# Fitting a minibinder to a response regulator

The surface in question is a stretch of helices and adjoining loops, where hydrophobic side chains lie among charged ones. It belongs to a response regulator from Verrucomicrobium, and the sequence here may be just one domain of that protein.

Target: MKPVTPKDSLRIFIVEDHEAILKMLSGYLRARGHTVVSACDIGNARQSFPGGQWDLLICDKHLPDGDGWELLLEPTQVPEPPYRVAMSGAATDRDVETALIDGCHHLPKPFGIEQIDAIVKAATHRRAGLACGIPRSENV

Starting binder, 65 residues: QSFEEKKKEIEEKMEKYKNDPDMKELVKILEKAFKEAVKNKDSKELTVILEEFNMYREFIEKLKQ

Every structure and binding outcome below is computed, not measured.

The target offers nonpolar contacts at A20, I21, M24, Y28, P110, F111 and I113, with polar partners such as H18, E19 and K23 alongside. The binder covers most of this with its third helix, while its second lies against target residues E19, A20 and K23. Each trial edits the best design so far, called the parent, and is compared with it.

## 1. E52K and K62I

The predicted effect of E52K and K62I is greatly reduced binding. In the parent's third helix, E52 hydrogen-bonds to target H18 and K62 rests on target I113. The variant has no reliable placement, so the charge reversal and the lost lysine both remain suspects.

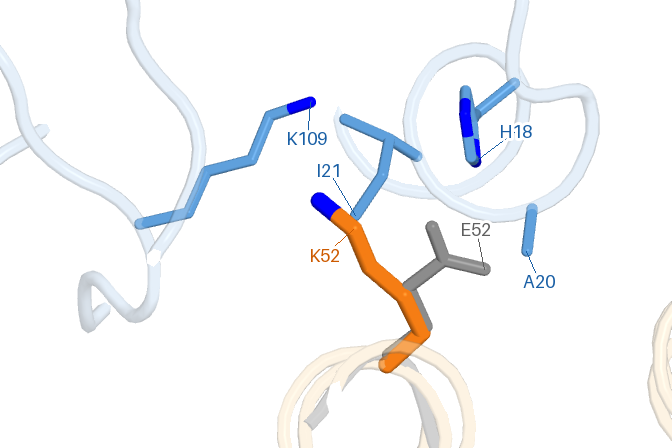
E52K overlaid on the parent's pose near target H18 and I21, with the old side chain gray, the new one orange and target residues blue. In every panel, a dashed line is a polar contact in that particular model; the text counts only contacts that most of the models share.

## 2. F59M

The sequence containing F59M is predicted to bind more loosely. The binder's F59 sits at the heart of the interface, touching target M24, Y28, F111, G112, I113 and I116. With methionine, the docking becomes uncertain. In this parent, the flexible chain probably fills the site less well than the ring.

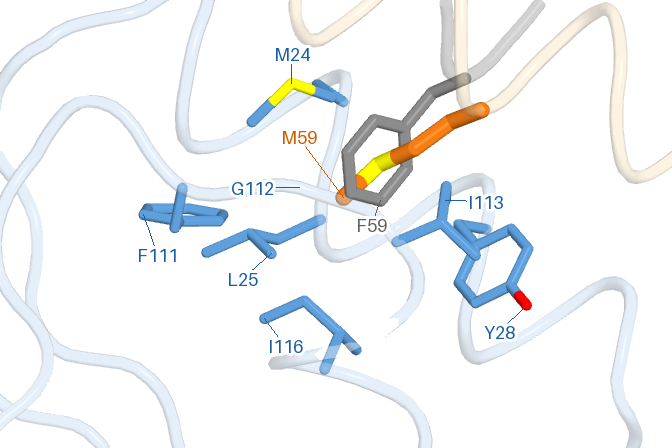
F59M among target M24, Y28, F111 and I113.

## 3. E51M, Y56E and E58F

With E51M, Y56E and E58F, predicted affinity falls. These third-helix positions originally meet target P110, M24 and, faintly, I113, respectively. A charge beside the target's nonpolar M24 may be costly, but there is no dependable pose to check.

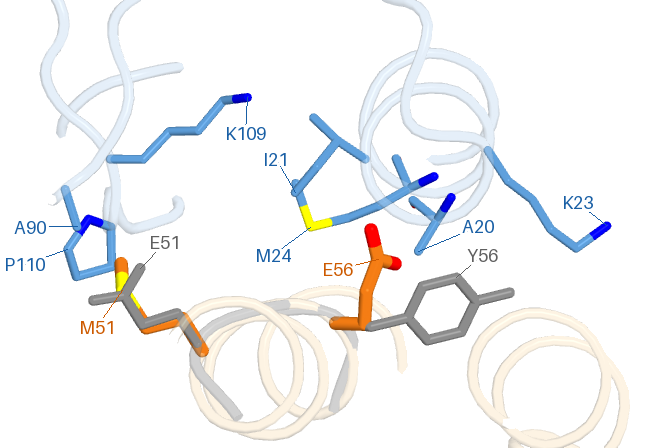
E51M and Y56E overlaid on the parent's pose near target M24 and P110.

## 4. L30Y and L63I

L30Y and L63I seem to hurt modelled binding. The parent's L30 grazes target A20 from the second helix, and its L63 meets target M1 and Y28 from the third. Extra bulk or altered branching could be responsible, though the variant's contacts are unresolved.

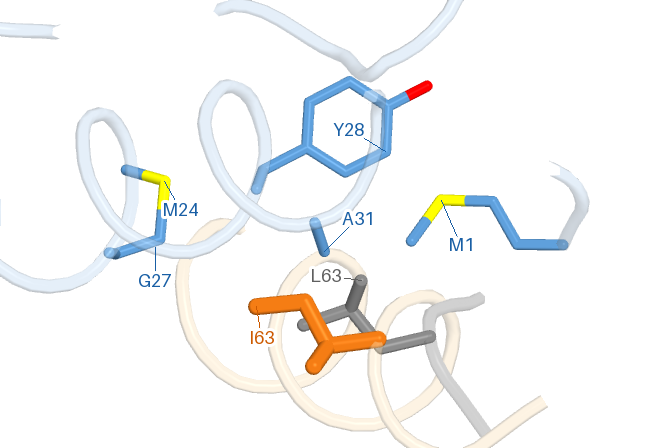
L63I beside target M1, Y28 and A31.

## 5. I29L and V48A

The binder takes on I29L and V48A, and its computed affinity falls. The parent's I29 lies against target E19, A20 and K23, while its V48 only brushes target H18. No convincing complex emerges, and the old contacts do not explain the loss.

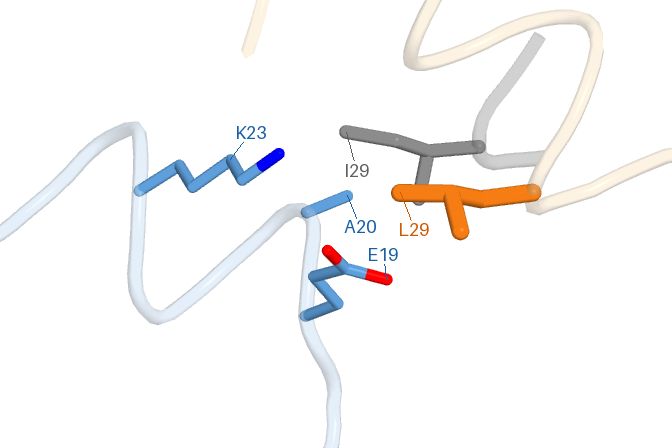
I29L beside target E19, A20 and K23.

## 6. Y56S

The predicted verdict on Y56S is improved binding. Serine still touches target M24 from the third helix, as tyrosine did. On the binder's second helix, L30 now settles against target A20, while E25 and L26 stop packing against target K23 and A20, respectively. Removing the ring may let the helices seat differently. Y56S is carried forward.

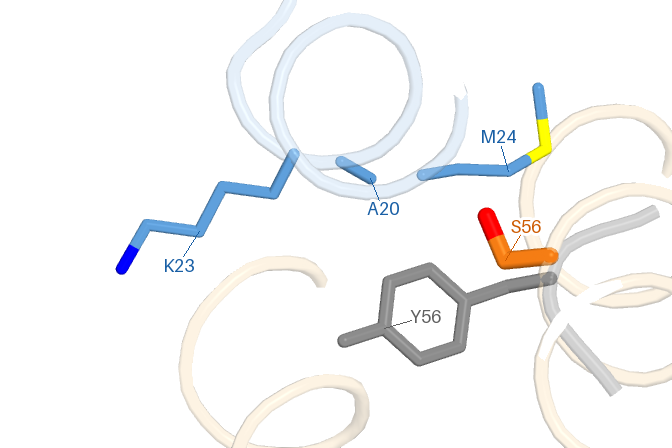
Y56S near target A20, K23 and M24.

## 7. E36K, V48R and F59M

The computed effect of E36K, V48R and F59M is much weaker binding, with no trustworthy pose. In the parent, E36 has no steady target contact and V48 scarcely reaches target H18. Losing the central ring again may contribute, but the edits cannot be separated.

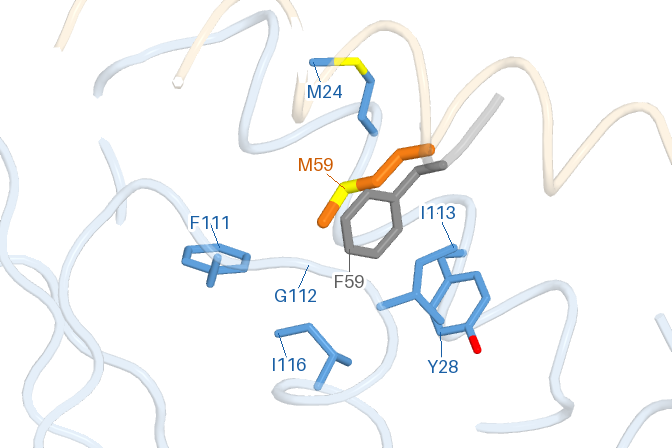
F59M beside target M24, Y28 and I116.

## 8. I29L, E52I and F59M

The sequence containing I29L, E52I and F59M is predicted to bind more tightly. The binder's L29 keeps the same partners as isoleucine. Its I52 gives up the hydrogen bond to target H18 and lies against A20 and I21, while its M59 touches target M24, Y28 and I113.

Elsewhere, binder L26 meets target A20 and K23, and binder K32 forms a salt bridge with target E19. Binder E25 loses a salt bridge to target K23, and binder L63 stops packing against target M1.

I29L and F59M have both appeared in losing variants, so a better nonpolar match at position 52 is an appealing explanation, although no variant isolates it. All three edits join the parent.

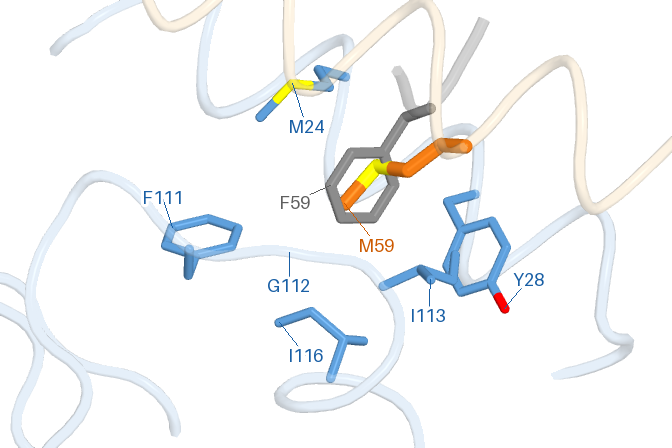
F59M among target M24, Y28 and I113.

## 9. L30Q, E45D and M59E

With L30Q, E45D and M59E, predicted affinity falls sharply, and the binder docks differently. Its residue 59 leaves target M24, Y28 and I113 to hydrogen-bond with H18. Its residue 45 trades a hydrogen bond to target H18 for contact with M1, and its residue 30 leaves target A20 to skim G112 and I113. The cost of burying a glutamate plausibly contributes to the move.

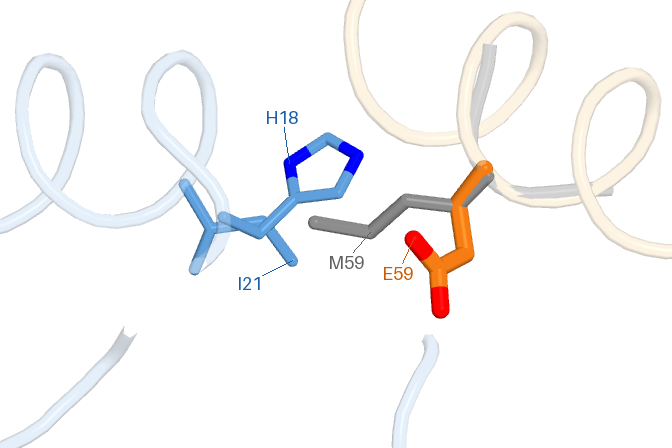
M59E near target H18 and I21, with the old binder overlaid on the new pose.

## 10. L29K, M59L and K62R

L29K, M59L and K62R seem to hurt modelled binding badly, leaving the pose uncertain. Replacing binder L29 puts a positive charge near target K23, and branched leucine may fit the central site differently from methionine. Binder K62, previously against target M1 and I113, keeps its charge as arginine. No single edit can be blamed.

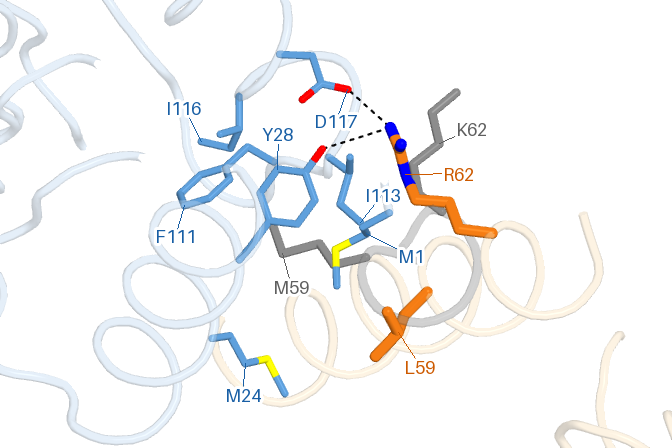
K62R and M59L near target M24, Y28, I113 and D117.

## 11. L63V

The binder takes on L63V alone, and its predicted affinity drops steeply. Leucine touches target Y28, A31 and R32 and makes a backbone hydrogen bond with M1. Valine keeps only Y28 and A31, and a new contact between binder V48 and target H18 does not compensate. The end of the third helix appears to need leucine's reach.

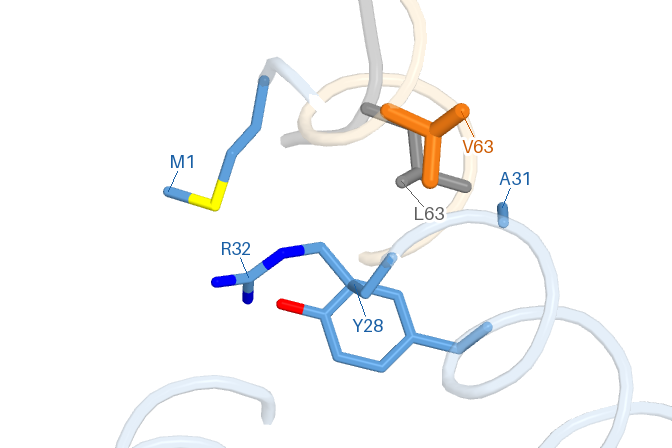
L63V beside target M1, Y28, A31 and R32.

## 12. K32R, E58D and L63P

The computed verdict on K32R, E58D and L63P is greatly reduced binding, without a clear docking position. In the parent, K32 pairs with target E19 and E58 hydrogen-bonds to the backbone of target I113. Aspartate may fall short of that backbone, while proline removes the binder's L63 side chain and probably disturbs the helix.

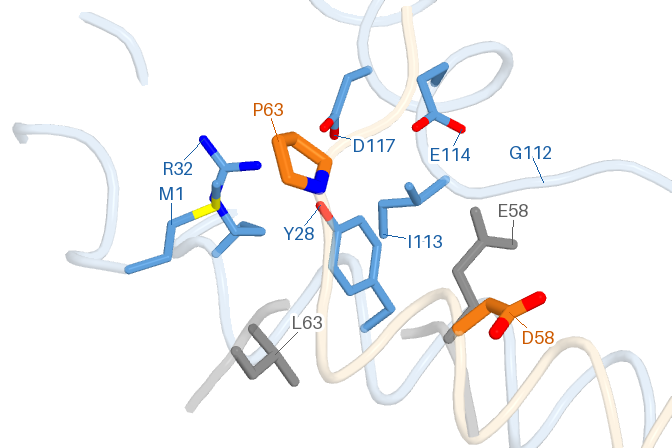
L63P and E58D overlaid on the parent's pose near target Y28, R32 and I113.

## 13. L26W, M55I and E58T

The predicted effect of L26W, M55I and E58T is a large loss of binding. The parent's L26 meets target A20 and K23, its M55 spans target M24, P110 and F111, and its E58 reaches target I113. The variant cannot be placed reliably. Tryptophan may crowd the interface, and the shorter, branched replacements may miss their partners.

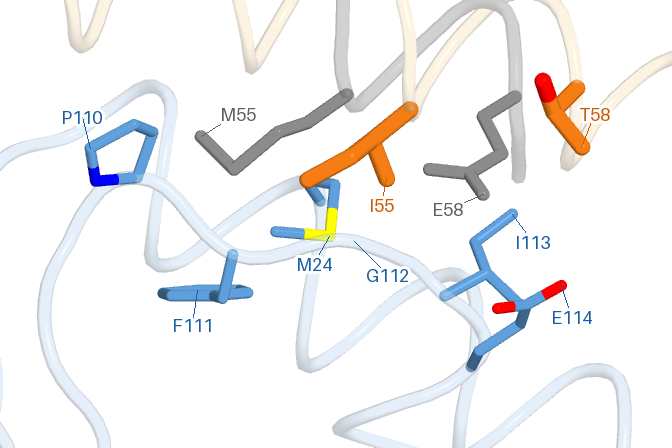
M55I and E58T near target M24, P110, F111 and I113.

## 14. E58D, M59W and Q65L

The sequence containing E58D, M59W and Q65L is expected to bind far more loosely. Its contacts are unresolved, but tryptophan could overfill the site between target M24, Y28 and I113, and aspartate again shortens binder residue 58. The parent's terminal Q65 bonds to target M1 through backbone atoms, which says little about side-chain preference.

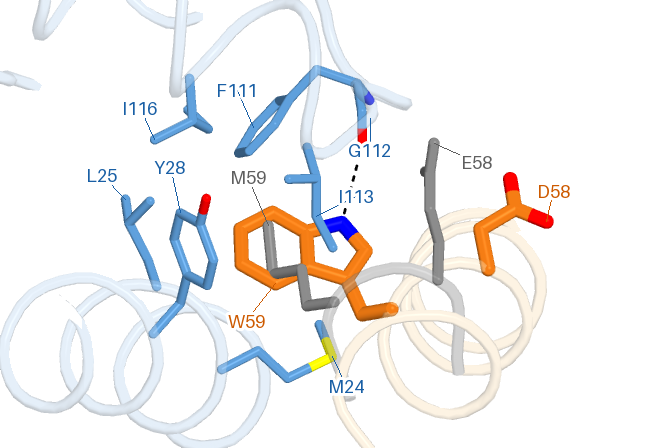
M59W and E58D near target M24, Y28 and I113.

## 15. V48R and K62R

With V48R and K62R, predicted affinity rises. The binder's R48 lies against target H18 and I21, which valine hardly reached. Its R62 keeps target M1 and I113, adds Y28 and forms salt bridges with E114 and D117. Arginine's length probably helps, and the earlier losses involving these edits may reflect their companions or a different parent. Both are carried forward.

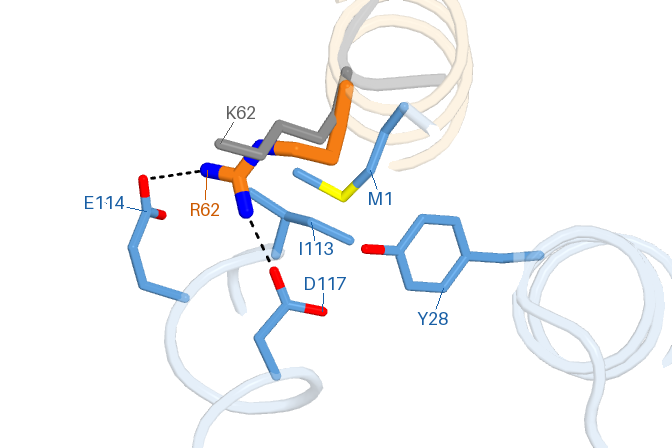
K62R beside target Y28, I113, E114 and D117.

## 16. E51D, N54R and R62F

E51D, N54R and R62F seem to help modelled binding. Along the binder's third helix, D51 retains contact with target P110, and R54 grazes that proline where asparagine had no steady contact. Binder F62 rests on target Y28 and I113, giving up M1 and the salt bridges. An aromatic ring may suit those nonpolar neighbors, though the gain belongs to the edits together. All three are kept.

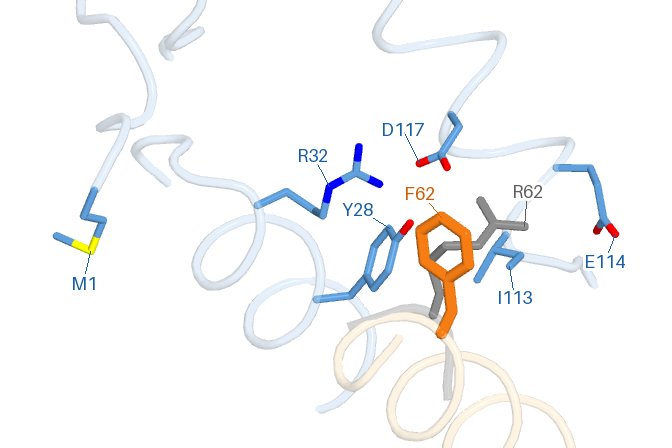
R62F beside target Y28, I113, E114 and D117.

## 17. M14Y, L26M and S43D

The binder takes on M14Y, L26M and S43D, and its computed affinity falls steeply, with no reliable pose. Of the replaced residues, only L26 steadily touches the target, at A20 and K23. Changing M14 in the binder's first helix or S43 in its third might disturb the fold, but the contacts cannot settle this.

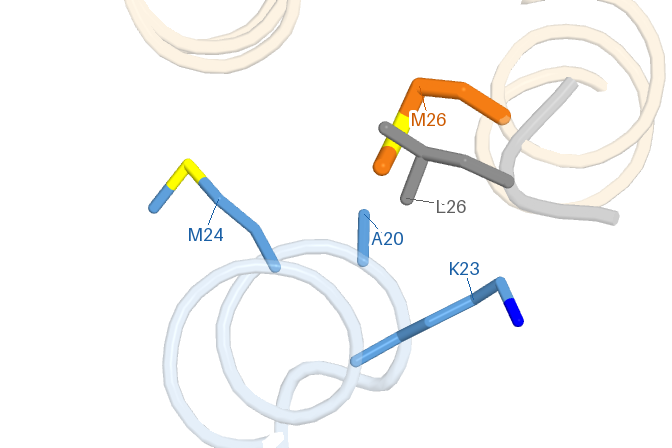
L26M beside target A20, K23 and M24.

## What this target wants

The best design comes from trial 16 and is predicted to bind far better than the start, with a confidently modelled interface. It carries I29L, V48R, E51D, E52I, N54R, Y56S, F59M and K62F.

Final binder: QSFEEKKKEIEEKMEKYKNDPDMKELVKLLEKAFKEAVKNKDSKELTRILDIFRMSREMIEFLKQ

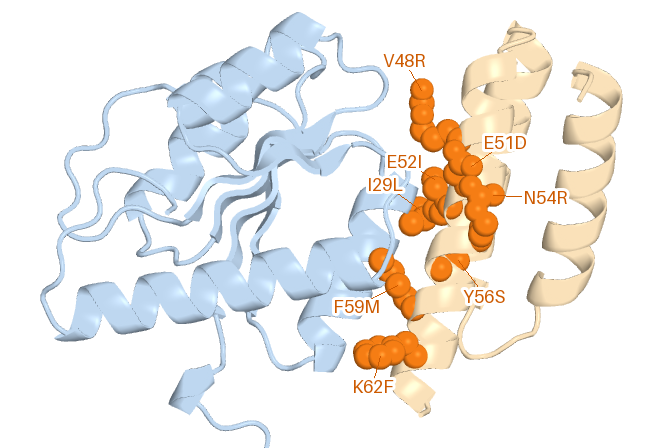
The final complex, with the target pale blue, the binder pale orange and side chains that differ from the start as orange spheres.

The predictions favor a largely hydrophobic face on the binder's third helix. I52 covers target A20 and I21, M55 and M59 share target M24 and F111, F62 meets target Y28 and I113, and L63 reaches target Y28, A31 and R32. Single edits give the clearest evidence, favoring small serine over tyrosine at binder position 56 and leucine over valine at 63.

On the binder's second helix, leucines 26, 29 and 30 gather around target A20. Polar binder residues complete the interface: K32 with target E19, E45 and R48 with target H18, D51 with target P110, and E58 with target I113.

The predictions discourage shortening binder residue 63. Less certainly, since these edits came in groups, they discourage glutamate or tryptophan at 59, lysine at 29 or 52, and shorter side chains at 55 or 58. Position 59 appears to need a nonpolar side chain matched to its surroundings: methionine loses to phenylalanine in the starting design, yet belongs to the best combination.